Minibinder substitutions against a cytidylate kinase-like protein

The target is a cytidylate kinase-like family protein from Eubacteriales.

Target sequence: MIITIARQCGCNGDELGKALAQKYNLKLFDKKAISKMAKEKGYFERYPDFYGETPMDMLMHSITVSEEDSLLYSTAGKALKNVIDEDNFIIIGRCGNYVYRDDVKCISIFLSGSKKVREENIAKKHNISVRKAHNTVLQTDERRSKYHGYYTGEEWGMAGNYDLCINVDNLEVNELVEVIDSYINRTIGEK

Starting binder: GEEETLEEISRILREAIKNGEMNMAVVNQVEQILKDNHASKEFRRIVMIRAIELADEYPDKALQ

The two are predicted to dock like this:
């Protein structure tokens, strides 16, 4: 079973991922874990510090490395599938719904919520004002939306691109787990 | 062409990183430059993904 979690900023996606991983005894992969494993397996990441003195040299090298080694990793679902050795896992972000869209064991989830609830969650999580949380939410959602669009050519959060879309406003994480478990039992395990 | 477009984008990204202002406003500026110069689809994709990754790696002063 593969579970992919995409989410608007402030929807407790990391907490849900951890809870589902514990419930189903699955490995959990996020952006940080994927980047670490990619580096350990010999996939390269570019460091701006290595390339010097002109903006052109720095960006040209970035594009060259990306086209042959690093960019193919970051933009190609083949590179992501090479990094994850597991047959059963949870992935948070990284366009997982797109990468694993043809896998019959894949369940793709999109978490949404009202701006008010999401901003309050971020303010609490990072111990910052709601005003600062508002900026975090806007920038993060825009970043995720544009990344997904350029990476996949599909609209981030479009309901038809996910198996289950959940508004989190009135649900604690353990209740989200129950909703997702019910979906899994009715669609994959029991048919 | 693409070399001149890339040089302009490189200057913008370097300044944004230096000033601690590598954020989505800068990413949107890069996107507009690519559009204005009629960059190919693949060139736009590569540059935009890198610009977005840079914005993700650097703190935005407005969020502090």
């Amino acid at each position: 079973m593969i579970i992919t979690i995409a989410r608007q900023c402030g929807c407790n996606g990391d907490e849900l991922g951890k809870a589902l991983a514990q419930k189903y005894n699955l490995k959990l992969f996020d952006k940080k874990a994927i980047s670490k494993m990619a580096k350990e397996k010999g996939y390269f990441e570019r460091y701006p510090d290595f390339y010097g003195e002109t903006p052109m040299d720095m960006l040209m090298h970035s594009i060259t490395v990306s086209e042959e080694d690093s960019l193919l990793y970051s933009t190609a679902g083949k590179a992501l599938k090479n990094v994850i050795d597991e047959d059963n896992f949870i992935i948070i972000g990284r366009c997982g719904n797109y990468v694993y869209r043809d896998d019959v064991k894949c369940i793709s989830i999109f978490l949404s919520g009202s701006k008010k609830v999401r901003e309050e969650n971020i303010a609490k999580k990072h111990n910052i004002s709601v005003r600062k949380a508002h900026n975090t939410v806007l920038q993060t959602d825009e970043r995720r939306s544009k990344y997904h669009g350029y990476y996949t050519g599909e609209e981030w959060g479009m309901a038809g691109n996910y198996d289950l879309c959940i508004n989190v406003d009135n649900l604690e994480v353990n209740e989200l787990v129950e909703v997702i478990d019910s979906y899994i039992n009715r669609t994959i395990g029991e048919k | 062409g693409e070399e001149e477009t890339l040089e302009e984008i490189s200057r913008i990204l370097r300044e944004a990183i230096k000033n601690g202002e590598m954020n989505m406003a800068v990413v949107n500026q890069v996107e507009q430059i690519l559009k204005d110069n009629h960059a190919s689809k693949e060139f736009r994709r590569i540059v935009m993904i890198r610009a977005i990754e840079l914005a993700d790696e650097y703190p935005d002063k407005a969020l502090q």

All structures and effects on binding are computed, and none is measured by experiment.

The first variant makes I9M and R45A in the binder. I9 has no stable target contact, while R45, on helix 3, hydrogen-bonds to the backbone of target Y150 and Y151. Here the pair sharply lowers predicted binding. A45 only grazes target L72, Y73 and Y150, and the binder shifts, plausibly because alanine cannot replace arginine's anchoring hydrogen bonds. The starting binder remains the working design.

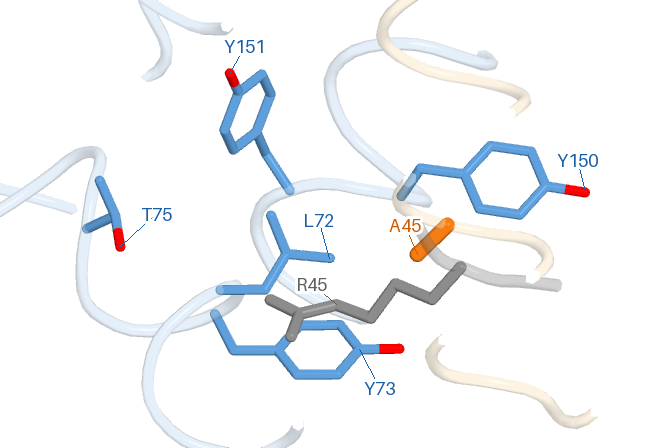
R45A near target Y150 and Y151, with the old side chain gray, the new one orange and target residues blue. Here and below, any dashes link polar atoms that lie close in one sampled model; a bond that most other predictions lack is treated as absent in the text.

E3K and R14E both lie on helix 1, where E3 makes no lasting contact and R14 rests against target T54. Predicted affinity is improved. E14 now meets target P55, as does binder L13, while binder E42 hydrogen-bonds to target S66 and binder I46 reaches target S62. K3 stays free. A subtle reseating may explain the gain, and both substitutions enter the working design.

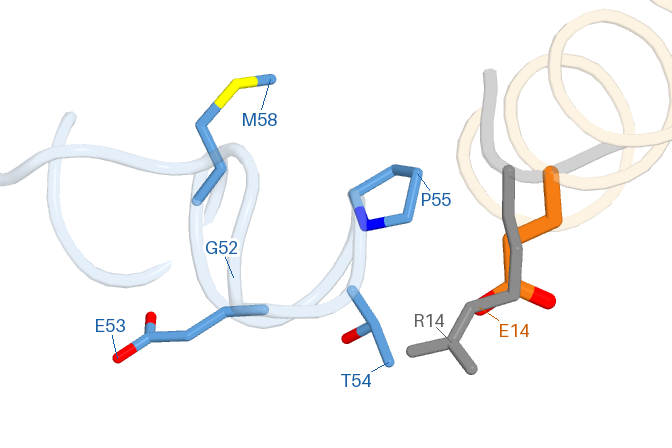
R14E beside target T54 and P55.

A55K changes a helix 3 residue without steady contacts, and A62F a loop residue touching target K132. The pair is notable for greatly impairing predicted binding. No reliable bound arrangement emerges, perhaps because one or both larger side chains lack room. Neither is kept.

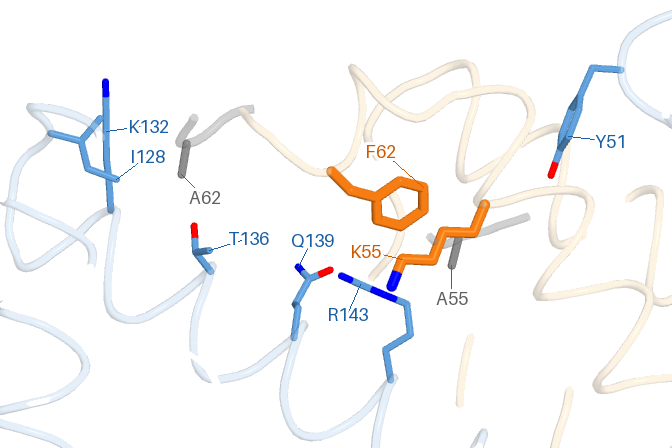
A62F and A55K overlaid on the earlier pose, near target K132, T136 and R143.

M24L and E31L alter helix 2. M24 lies against target Q139, E142, R143 and K146, while E31 forms a salt bridge with K146 and a hydrogen bond to target Y150. Here modelled binding falls steeply, and the pair is dropped. The binder cannot be placed with confidence. Leucine cannot make glutamate's polar bonds and may fit less well than flexible methionine.

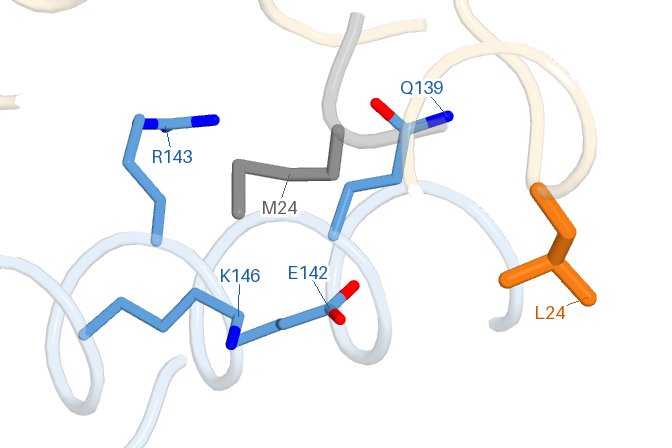
M24L overlaid on the earlier pose, among target Q139, E142, R143 and K146.

E21T changes a loop residue with no regular partner, and I52L a helix 3 residue set against target R143, K146 and Y147. Expected affinity is improved, and both join the working design. L52 keeps those neighbours and T21 gains none. Binder M24 and L63 gain backbone hydrogen bonds to target Q139 and T136 respectively, though binder E42 loses its bond to target S66. Leucine's branching may seat the helix better, but its contribution is not isolated.

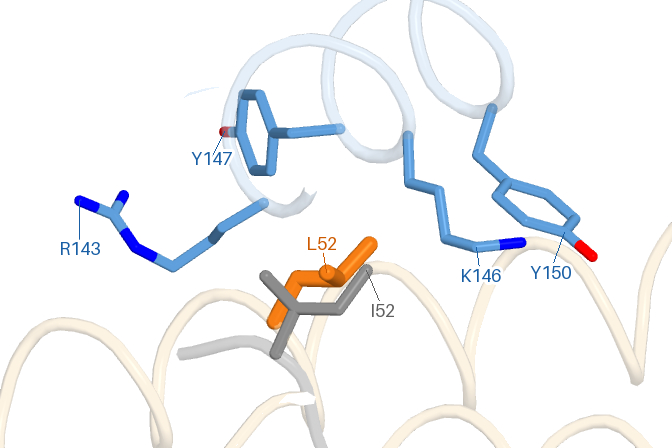
I52L against target R143, K146 and Y147.

Next come N28S and E31M on helix 2. N28 hydrogen-bonds to target E142, and E31 engages target K146 and Y150. This pair matters because it severely weakens predicted binding. The model finds no dependable placement, which suggests that one or both polar side chains help position the helix. The working design stands.

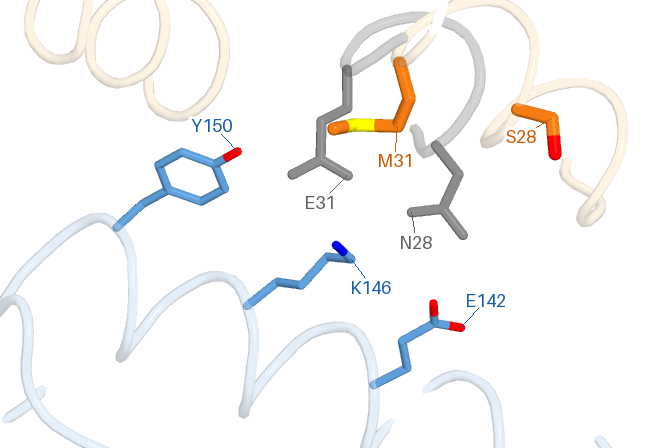
E31M and N28S overlaid on the earlier pose, near target E142, K146 and Y150.

I46L and E57N sit on helix 3, where I46 only brushes target S62 and I63 and E57 has no stable contact. Here predicted binding holds about steady. L46 meets target Y73 and N57 hydrogen-bonds to target K31, but these contacts apparently add little. Neither substitution is carried forward.

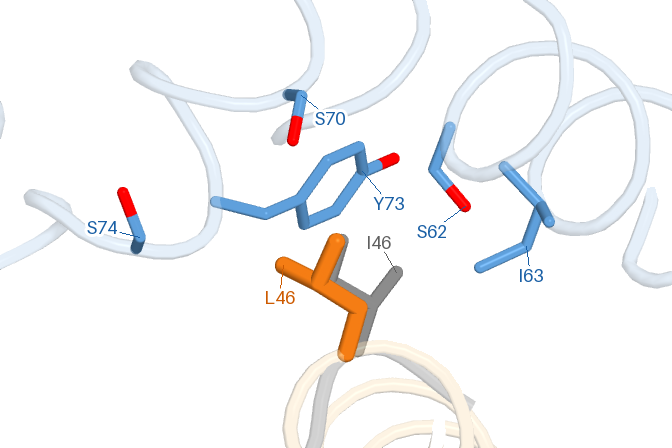
I46L near target S62, I63 and Y73.

M24I is paired with N28D. M24 spans target Q139, E142, R143 and K146, and N28 bonds to E142. Predicted affinity is badly compromised, so the pair is discarded. I24 retains methionine's partners, while D28 trades the E142 bond for a salt bridge with target K146. An acid may be unwelcome near E142, or the stiffer isoleucine may fit less closely.

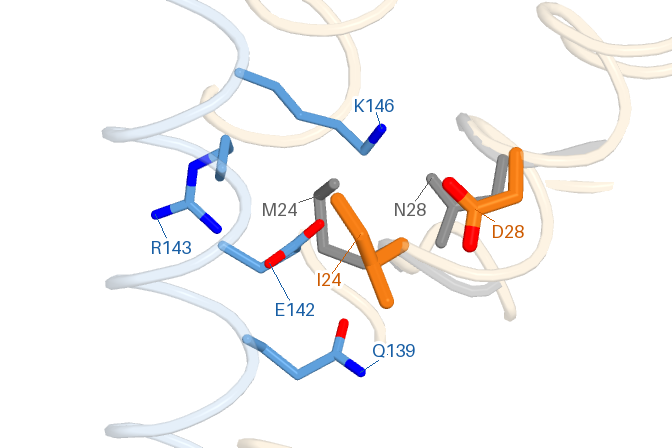
M24I and N28D beside target Q139, E142, R143 and K146.

E14L replaces a residue touching target P55 and M56. L63I replaces a loop residue that touches target N135 and Q139 and makes a backbone hydrogen bond to T136. The pair is of interest because it hardly moves predicted binding. L14 still meets P55, and I63 keeps Q139 and the backbone bond, so the essentials seem preserved. The working design is unchanged.

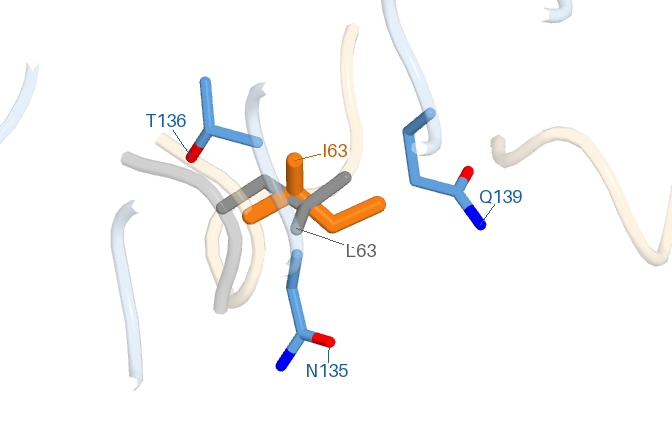
L63I near target N135, T136 and Q139.

E14K and L52V change the residue facing target P55 and M56 and the one facing target R143, K146 and Y147. Here computed binding drops sharply. K14 loses steady contact, V52 no longer reaches K146, and the binder shifts, with its E53 forming a salt bridge to target R94. Valine may be too short, though lysine could also contribute. Both are left out.

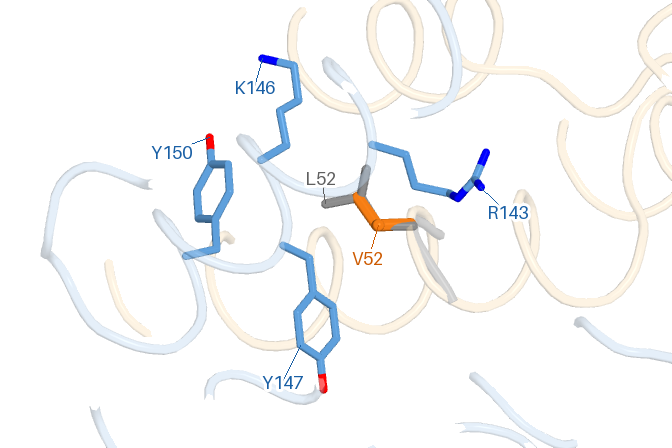
L52V near target R143, K146 and Y147.

M24P comes with N28D, replacing the methionine that lies along target Q139, E142, R143 and K146 and the asparagine bonded to E142. Modelled affinity is heavily compromised. P24 touches only Q139 and loses the backbone bond to it, consistent with proline lacking an amide hydrogen. D28 pairs with K146 but sits near E142, where repulsion is likely. Neither is adopted.

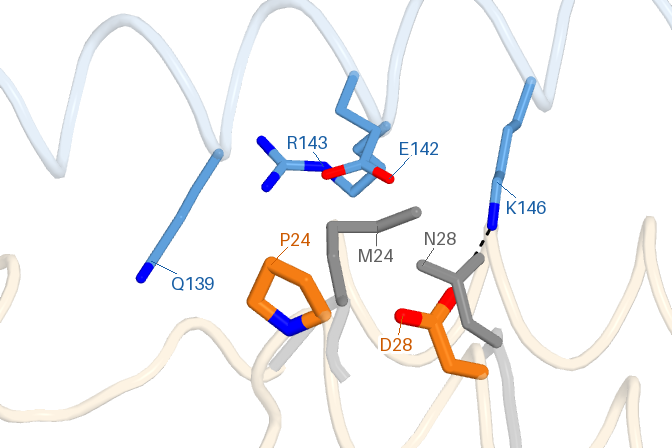
M24P and N28D beside target Q139, E142 and K146.

L6E changes a helix 1 residue nestled against target L59, M60 and I63, and M24N the methionine beside target Q139 and R143. The pair deserves a look because it greatly impairs predicted binding. No trustworthy complex is found, probably because polar groups suit one or both packing sites poorly. The working design keeps L6 and M24.

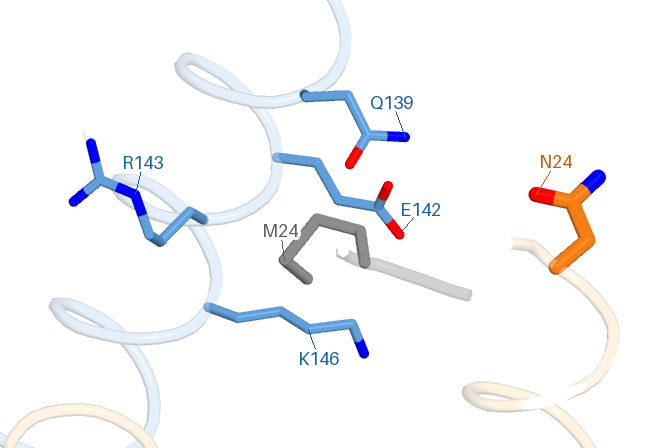
M24N overlaid on the earlier pose, among target Q139, E142, R143 and K146.

E14R restores the starting residue where E14 touches target P55 and M56, and M24I again replaces the methionine reaching from target Q139 to K146. Here predicted binding is much lower, and the variant is set aside. R14 touches only M56, I24 loses K146, and binder L6 loses target M60. Both M24I variants fare poorly, which suggests a preference for methionine, although neither isolates it.

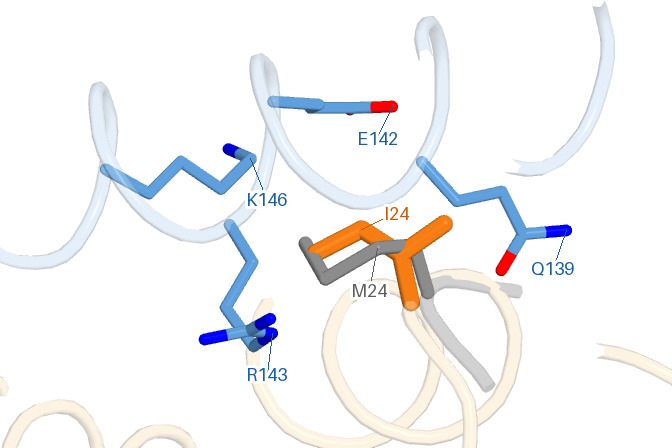
M24I among target Q139, E142, R143 and K146.

L6Q and L52F replace two leucines, the first against target L59, M60 and I63, the second against target R143, K146 and Y147. Expected affinity is far poorer. Q6 retains only I63. F52 adds target Y150, while K146 loses binder M24 and gains a hydrogen bond with binder N28. Lost hydrophobic packing or crowding by the ring could be responsible, and both leucines stay.

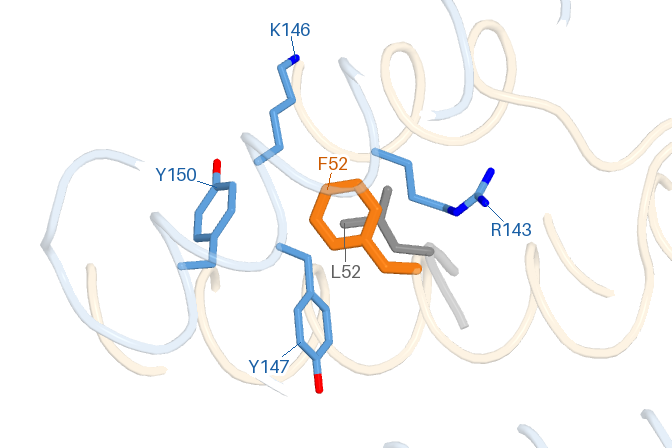
L52F near target R143, K146, Y147 and Y150.

E14M and I49F alter the contact with target P55 and M56 and a helix 3 contact with target Y150 and Y151. The pair is instructive because it strongly reduces predicted binding. M14 adds target L59 and F49 adds target Y147, so the contacts do not explain the loss. Neither is retained.

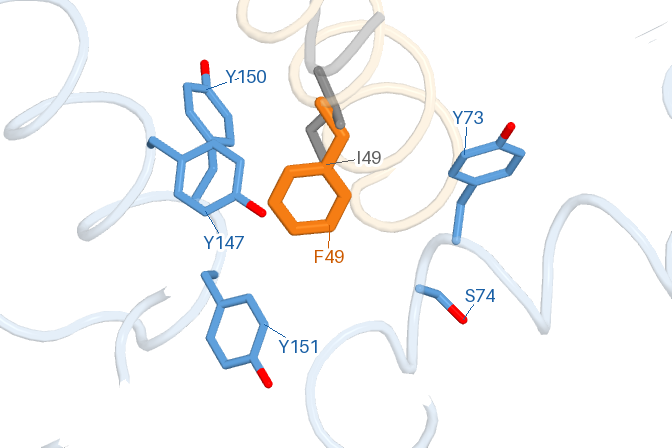
I49F beside target Y147, Y150 and Y151.

L13Y changes a helix 1 residue that skims target P55 and L59, and E53H a helix 3 residue resting on target Y147. Here modelled binding falls a long way, and both are rejected. Y13 meets target M56, but H53 leaves Y147 for glancing contacts with target F50, G52 and R94. Binder I49 loses target Y151 and binder L63 its bond to target T136, suggesting that the new rings disturb the wider fit.

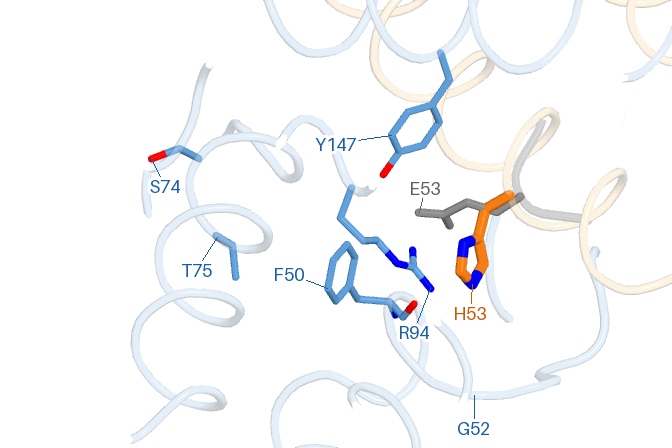
E53H near target F50, G52, R94 and Y147.

The best design overall carries E3K, R14E, E21T and I52L. Its interface is confidently modelled, and its predicted binding is far better than the starting binder's.

Final sequence: GEKETLEEISRILEEAIKNGTMNMAVVNQVEQILKDNHASKEFRRIVMIRALELADEYPDKALQ

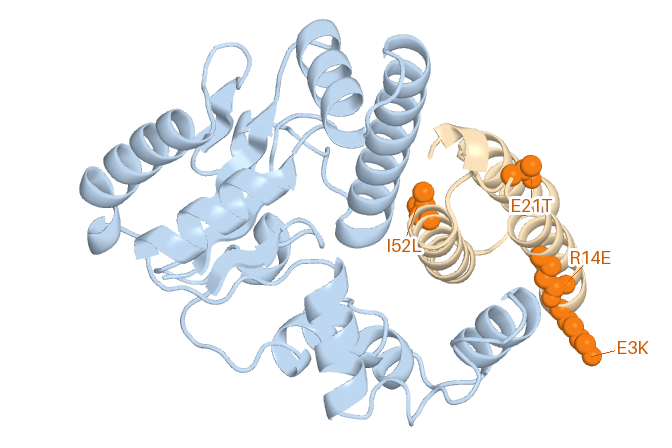
The final complex, with the target pale blue, the binder pale orange and side chains that differ from the start as orange spheres.

The predictions favor a binder that covers the target helix running from N135 to Y151 with moderately sized nonpolar side chains: methionine at binder position 24, isoleucine at 49, leucine at 52, and leucine or isoleucine at 63. Polar binder residues surround this packing, with N28 bonding to target E142, E31 to target K146 and Y150, R45 to the target backbone at Y150 and Y151, and D56 to target K31 and R143. On helix 1, they favor leucine at 6 against target L59, M60 and I63, and accept glutamate or leucine at 14 beside target P55.

Because substitutions come in pairs, warnings about individual positions are inferences. The predictions disfavor replacing M24, removing the polar groups at 31 and 45, putting an acid at 28 or a polar residue at 6, shortening 52, and introducing rings at 13, 49, 52, 53 or 62.